Student: The target is the ribosomal silencing factor RsfS from a Gammaproteobacteria bacterium: MSNVDINDVKNIVLESLDNLKTQNIVMIDVSKKSNFTDCLLIGTGTSSTHIKSISNEITENLKKNGYGKLIRGVELDSEWVLIDLFDIVINLMLDDTREFYSLEKLWSAEGSYDSKVTSV

The starting minibinder is: SEEAKHQGIVILFDFMKALVEAYLRSKRALKKASSEEERRRIKEAFLEEVKELVKEHVEELREVLGEEGEQFVNIIRLIANMVLEKMEALR

Structure prediction before any mutation:
């Protein structure tokens, strides 16, 4: 995917999240910490139906704006939807699942428990 | 490669789903446990299950992605350690 306007993509995604009342939206720049994406976007939905609806809104709006080829994959679960847009990975989660993983803390961490990283 | 990055994301996602399912199952078992010996056995069984999940997904990452899988391996280890700490803290 060459010459994609990433800011336009981000704006479309954020508008879709806002339109469907996605809660606690966080964007994390991981471009210096990972090879697989540049940005993690995390949002909370209220139900499995809600996060699926948000996911459909995002993908439909991306397609309508000519970005359909950016949708590399959508992984669906009852409590967690992941949308892979190459440079952006979106995580739509129910509150309990999001609190459990604390993804924004995990990805913001600087490796505070190095001794535990060496286990299997 | 872009295919390797996507495969790594999928493997990581699958690991995290399996891990939270195992954690919640063990947490429910701990609520029903009637003795400290039973609680200890439940926590030990969870530790072994996490070790197997880590081993399985690390092997897959390395087989499928080779060196490109190592960043995902590091992430899996961090997540596993975080979840093991959560289980240890449960009463």
């Amino acid at each position: 995917m060459s010459n994609v306007d990433i800011n336009d993509v981000k704006n479309i995604v954020l508008e879709s999240l806002d339109n469907l009342k996605t809660q606690n939206i966080v964007m994390i720049d991981v471009s210096k910490k990972s090879n697989f994406t540049d940005c993690l976007l995390i949002g909370t939905g209220t139900s499995s139906t809600h996060i699926k609806s948000i996911s459909n809104e995002i993908t439909e709006n991306l397609k309508k704006n000519g970005y359909g080829k950016l949708i590399r994959g959508v992984e669906l679960d009852s409590e967690w939807v992941l949308i892979d847009l190459f440079d952006i990975v979106i995580n739509l989660m129910l509150d309990d699942t999001r609190e459990f993983y604390s993804l924004e803390k995990l990805w913001s961490a600087e490796g505070s428990y190095d001794s535990k990283v060496t286990s299997v | 490669s872009e295919e390797a990055k996507h495969q790594g994301i999928v493997i990581l996602f699958d690991f995290m789903k399996a891990l939270v399912e195992a954690y919640l199952r063990s947490k429910r078992a701990l609520k029903k446990a009637s003795s400290e010996e039973e609680r200890r056995r439940i926590k030990e069984a969870f530790l072994e299950e996490v070790k197997e999940l880590v081993k399985e997904h690390v092997e897959e990452l390395r087989e499928v992605l080779g060196e490109e899988g190592e960043q995902f391996v590091n992430i899996i280890r961090l997540i596993a350690n975080m979840v093991l700490e959560k289980m240890e803290a449960l009463r």

Tutor: Every structure and binding verdict here comes from computation, not experiment.

Student: What does I79W do in the binder?

Tutor: I79, in helix 3, rests against target Y101 and L106. With tryptophan, the modelled interaction gets much stronger, and this mutant becomes the parent. W79 keeps both neighbours and hydrogen-bonds to the Y101 backbone; its larger ring probably fills this hydrophobic patch better.

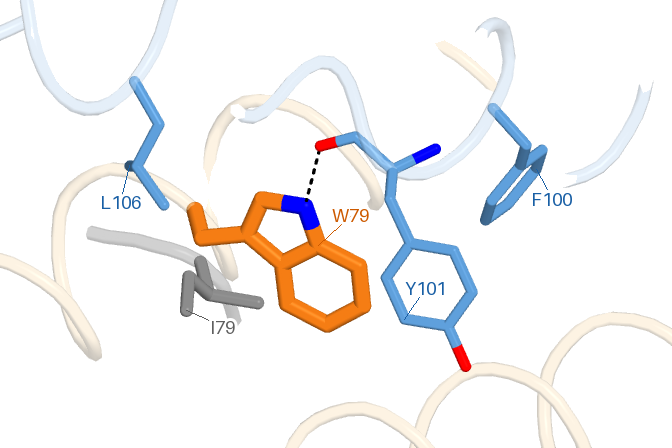
I79W beside target F100, Y101 and L106, with the old side chain gray, the new one orange and target residues blue. Here and below, any dashes link polar atoms that lie close in one sampled model; a bond that most other predictions lack is treated as absent in the text.

Student: What about V54T, R62N and M82F?

Tutor: V54 and R62 have no lasting target contact, while M82 touches target K105 and L106. The predicted loss is large, so the parent stays. No reliable binding pose emerges, leaving no contacts to explain why.

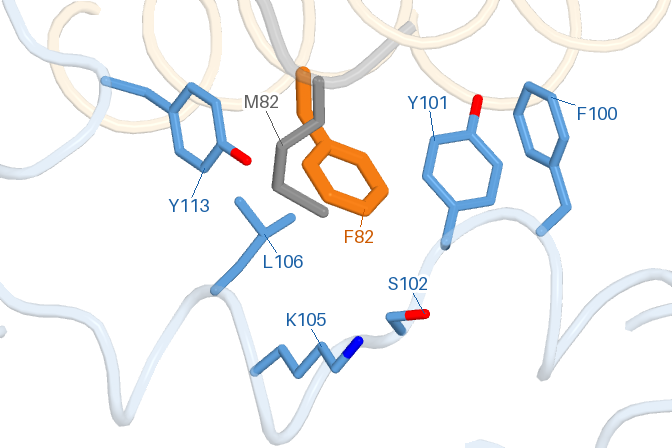
M82F near target S102, K105 and L106.

Student: And L78R with W79F?

Tutor: L78 only grazes target L106 and Y113; W79 holds target Y101 and L106. The modelled interface improves, and both mutations carry forward. R78 hydrogen-bonds to the target backbone at L106 and A109 and lies against Y113. F79 keeps the packing without the hydrogen bond, so arginine's reach may outweigh that loss.

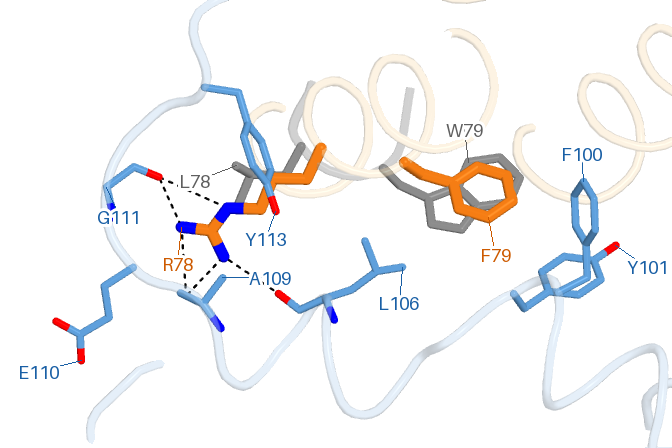
L78R and W79F among target Y101, L106, A109 and Y113.

Student: How do H6R and F13M fare?

Tutor: In helix 1, H6 hydrogen-bonds to target E75 and D84 and touches R72 and G73. F13 meets target E75, W80 and L82. This mutant is predicted to bind far worse and is dropped. Its placement is uncertain, but losing two well-connected rings is a plausible cause.

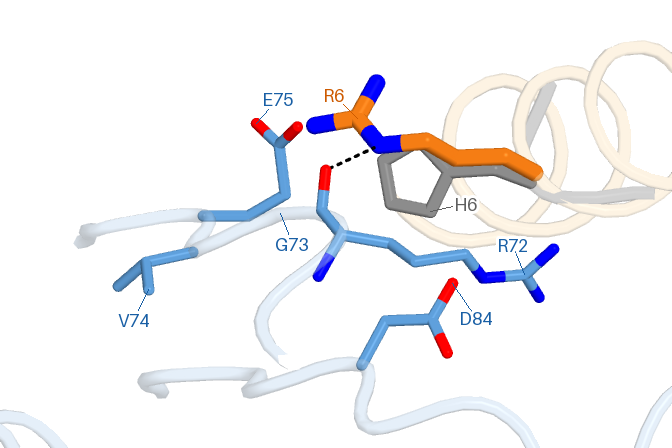
H6R near target R72, E75 and D84.

Student: What of K17M, L65K and I75A?

Tutor: K17 lies against target D77 and W80, I75 against target L106 and W107, and L65 has no consistent partner. The modelled interaction gets weaker, so the parent stands. M17 keeps both neighbours, but A75 reaches only W107. Less hydrophobic bulk, or losing a positive charge beside D77, could be responsible.

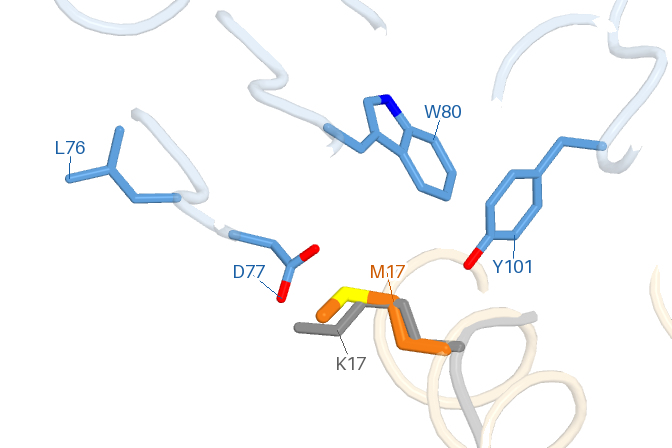
K17M beside target D77 and W80.

Student: And F13W with E21A?

Tutor: F13 sits on target E75, W80 and L82, whereas E21 makes no stable contact. The result is a predicted gain and a new parent. W13 adds target L76 and D77 to those partners. The broader ring probably helps, though it isn't tested apart from E21A.

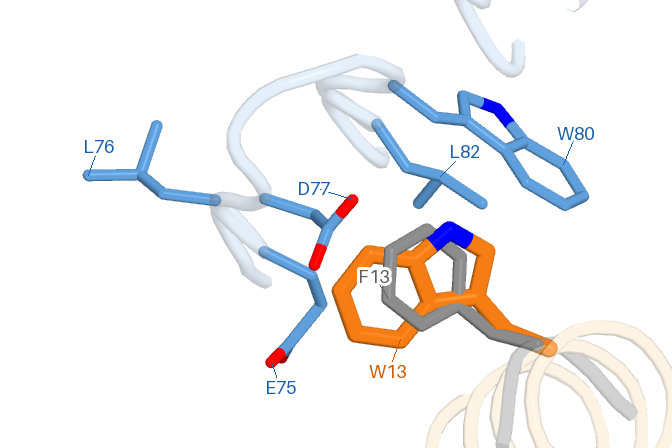
F13W with target E75, L76, D77, W80 and L82.

Student: What happens with I9T and F72Y?

Tutor: I9 and F72 both touch target F36, and I9 also meets target L82. The modelled interface deteriorates, and neither mutation is kept. Y72 adds target W107, but T9 loses F36, suggesting that a small polar side chain suits this greasy patch poorly.

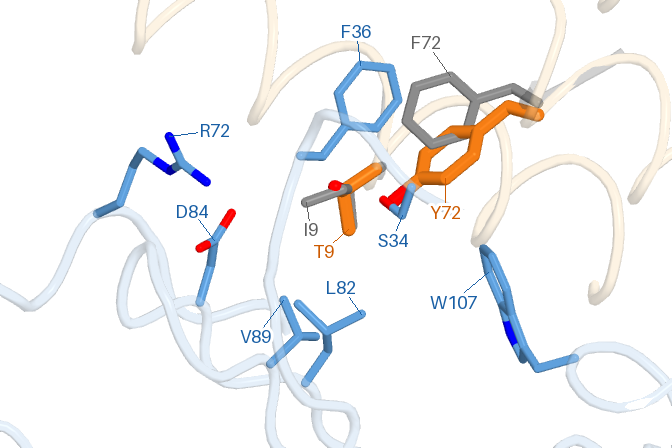
I9T and F72Y near target F36, L82 and W107.

Student: And I9N with K86F?

Tutor: I9 spans target F36 and L82, and K86 leans on target F100. By the model, this mutant is far less likely to bind, so it is discarded. There is no trustworthy pose to inspect, though polarity at binder position 9 is again a suspect.

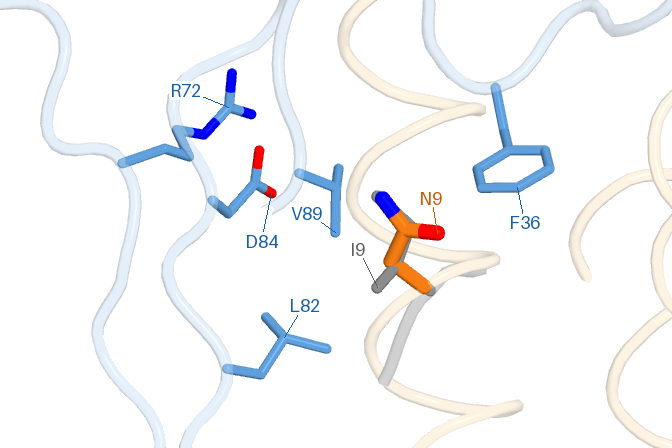
I9N near target F36, L82 and V89.

Student: How about K55L, Q71T and F72Q?

Tutor: K55 brushes target V120, Q71 hydrogen-bonds to target S34 and N35, and both Q71 and F72 touch target F36. Predicted binding is about the same, and the parent remains. L55 settles against V120, T71 bonds to the target K33 backbone, and Q72 retains F36. The new contacts may simply offset the old.

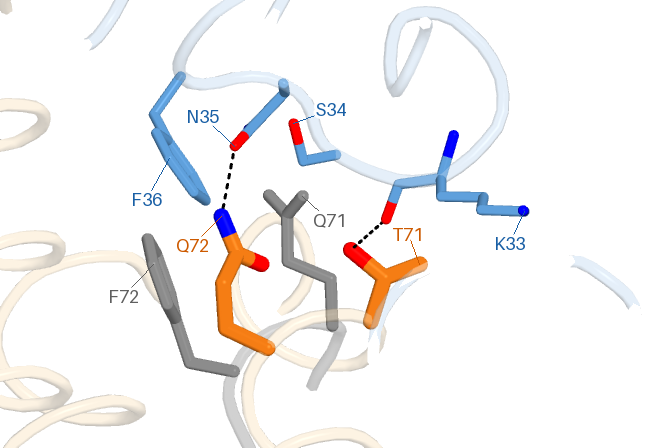
Q71T and F72Q beside target K33, S34, N35 and F36.

Student: What do H6N and V10K do?

Tutor: H6 bonds to target E75 and D84, and V10 touches E75. They bring a predicted loss and are left behind. K10 forms a salt bridge with E75, but N6 keeps only target R72 and D84, losing G73 and E75. The added charge pair apparently cannot replace histidine's link between two acids.

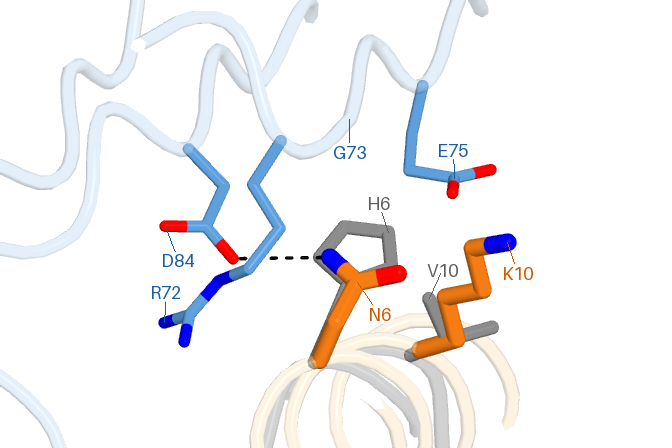
H6N and V10K with target R72, G73, E75 and D84.

Student: And E2D with R78E?

Tutor: E2 forms a salt bridge with target R72 and touches target F86; R78 rests on target A109 in this parent. The modelled interaction holds about level, so neither is adopted. D2 preserves its partners, while E78 pairs with target K33 and hydrogen-bonds to S112, which may compensate for the charge reversal.

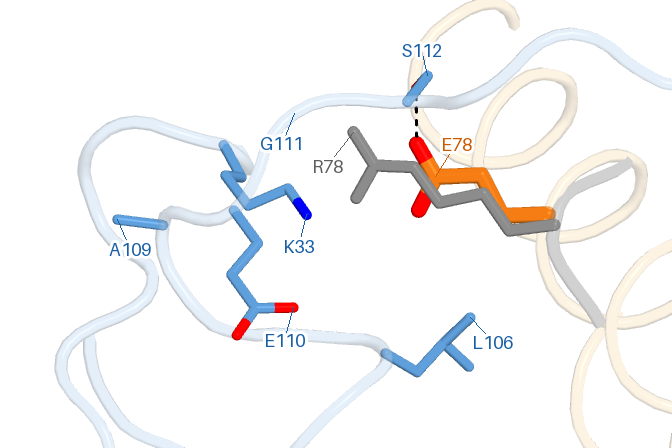
R78E near target K33, A109 and S112.

Student: What about E2D alone?

Tutor: Again, E2 starts against target R72 and F86. Predicted binding hardly moves, and the parent is unchanged. D2 keeps both and adds a backbone hydrogen bond with R72, so the shorter acid seems to serve equally well.

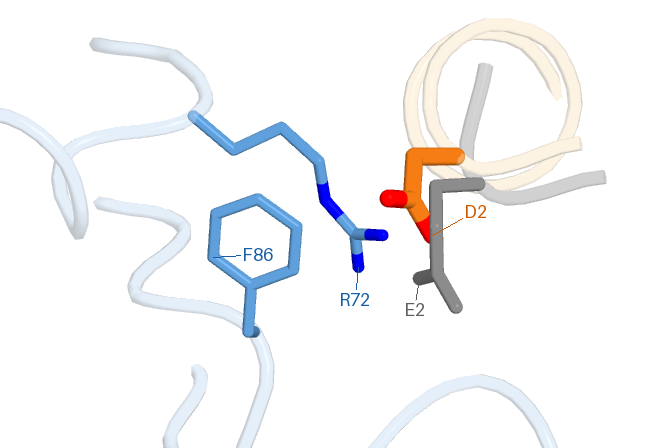
E2D beside target R72 and F86.

Student: And H6W with M82R?

Tutor: H6 links target E75 and D84, and M82 now touches target S102. This mutant is predicted to bind worse and is set aside. R82 bonds to the target backbone at Y101 and S102. W6 spreads onto target V74 and L82 but loses the hydrogen bonds to both acids, which may matter more than extra coverage.

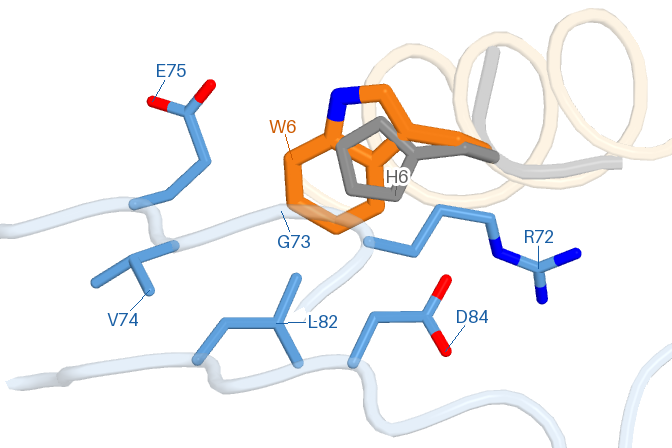
H6W among target V74, E75, L82 and D84.

Student: What comes of E2H and K55E?

Tutor: E2 pairs with target R72 and meets target F86, while K55 skims target V120. There is no clear predicted gain or loss, so the parent stays. H2 keeps F86 and trades the salt bridge for a backbone hydrogen bond with R72; E55 remains marginal. That salt bridge therefore looks dispensable.

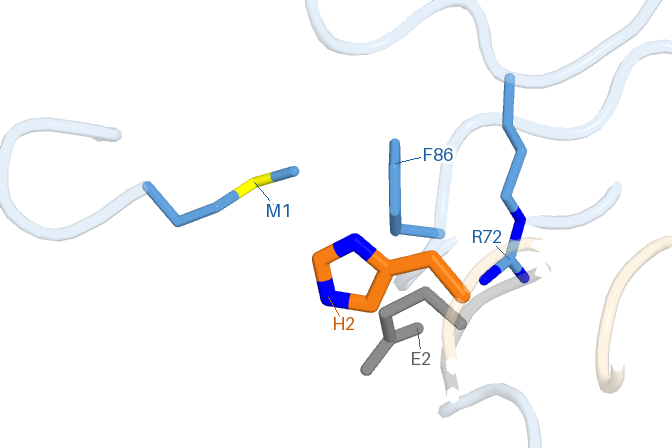
E2H near target M1, R72 and F86.

Student: How about E2D, I9L and V20G?

Tutor: E2 contacts target R72 and F86, I9 target F36 and L82, and V20 target F100 and Y101. The modelled interaction gets stronger, making this the parent. D2 keeps its partners, L9 touches target F36 and D84, and G20 nearly loses contact. Meanwhile, binder M16 gains a backbone hydrogen bond with Y101, and binder V83 reaches F100. Since E2D alone is neutral, leucine's shape or the room left by glycine may help the helices settle, but neither is isolated.

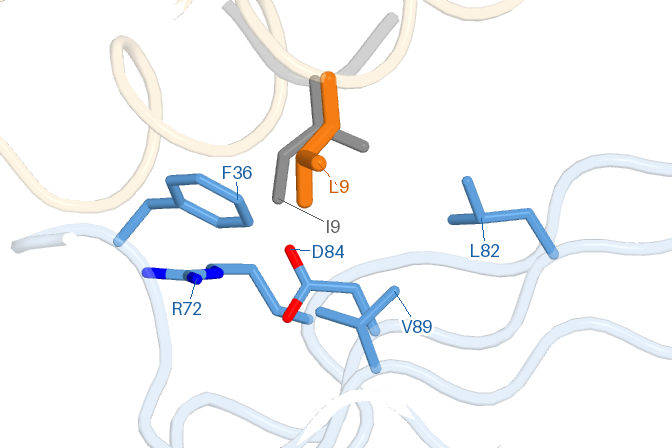
I9L with target F36, L82 and D84.

Student: And R40E, Q71N and F72M?

Tutor: R40 has no regular target partner, Q71 bonds to target N35, and Q71 and F72 both touch target F36. The modelled interface is about as good as before, so the parent is retained. N71 bonds to the target K33 backbone instead, and M72 still meets F36, suggesting a tolerant edge.

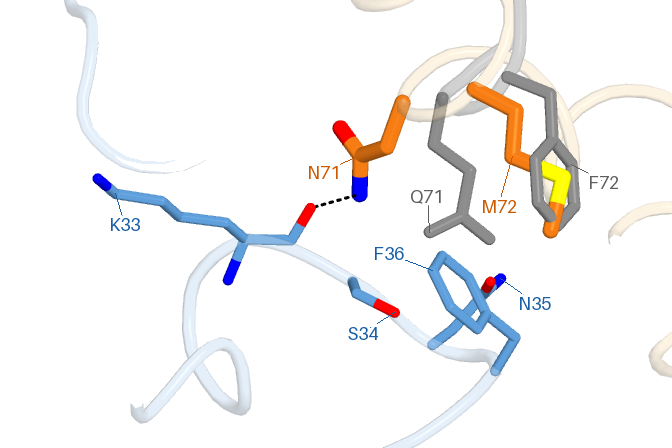
Q71N and F72M beside target K33, N35 and F36.

Student: Which design is best overall?

Tutor: The one carrying E2D, I9L, F13W, V20G, E21A, L78R and I79F, which has a confidently modelled interface and is predicted to bind far better than the start: SDEAKHQGLVILWDFMKALGAAYLRSKRALKKASSEEERRRIKEAFLEEVKELVKEHVEELREVLGEEGEQFVNIIRRFANMVLEKMEALR

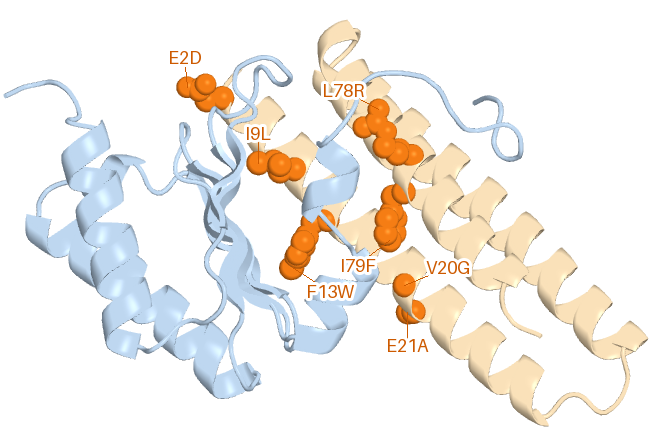
The final complex, with the target pale blue, the binder pale orange and side chains that differ from the start as orange spheres.

Student: So what does this target want from a binder?

Tutor: On binder helix 1, the predictions favor histidine at 6 between target E75 and D84, an aliphatic residue at 9 against target F36, and a broad aromatic at 13 over target W80 and L82. On helix 3, they favor hydrophobic bulk at 75 by target L106 and W107, and an aromatic at 79 against target Y101 and L106. Arginine at 78 reaches the target backbone, though glutamate is tolerated, and binder positions 2, 55, 71 and 72 accept variety.

They disfavor polar residues at 9, replacing the histidine at 6, and shrinking 13 or 75. Those warnings are inferences from combined mutations; the predicted gain from an aromatic at 79 is the one shown by a single mutation.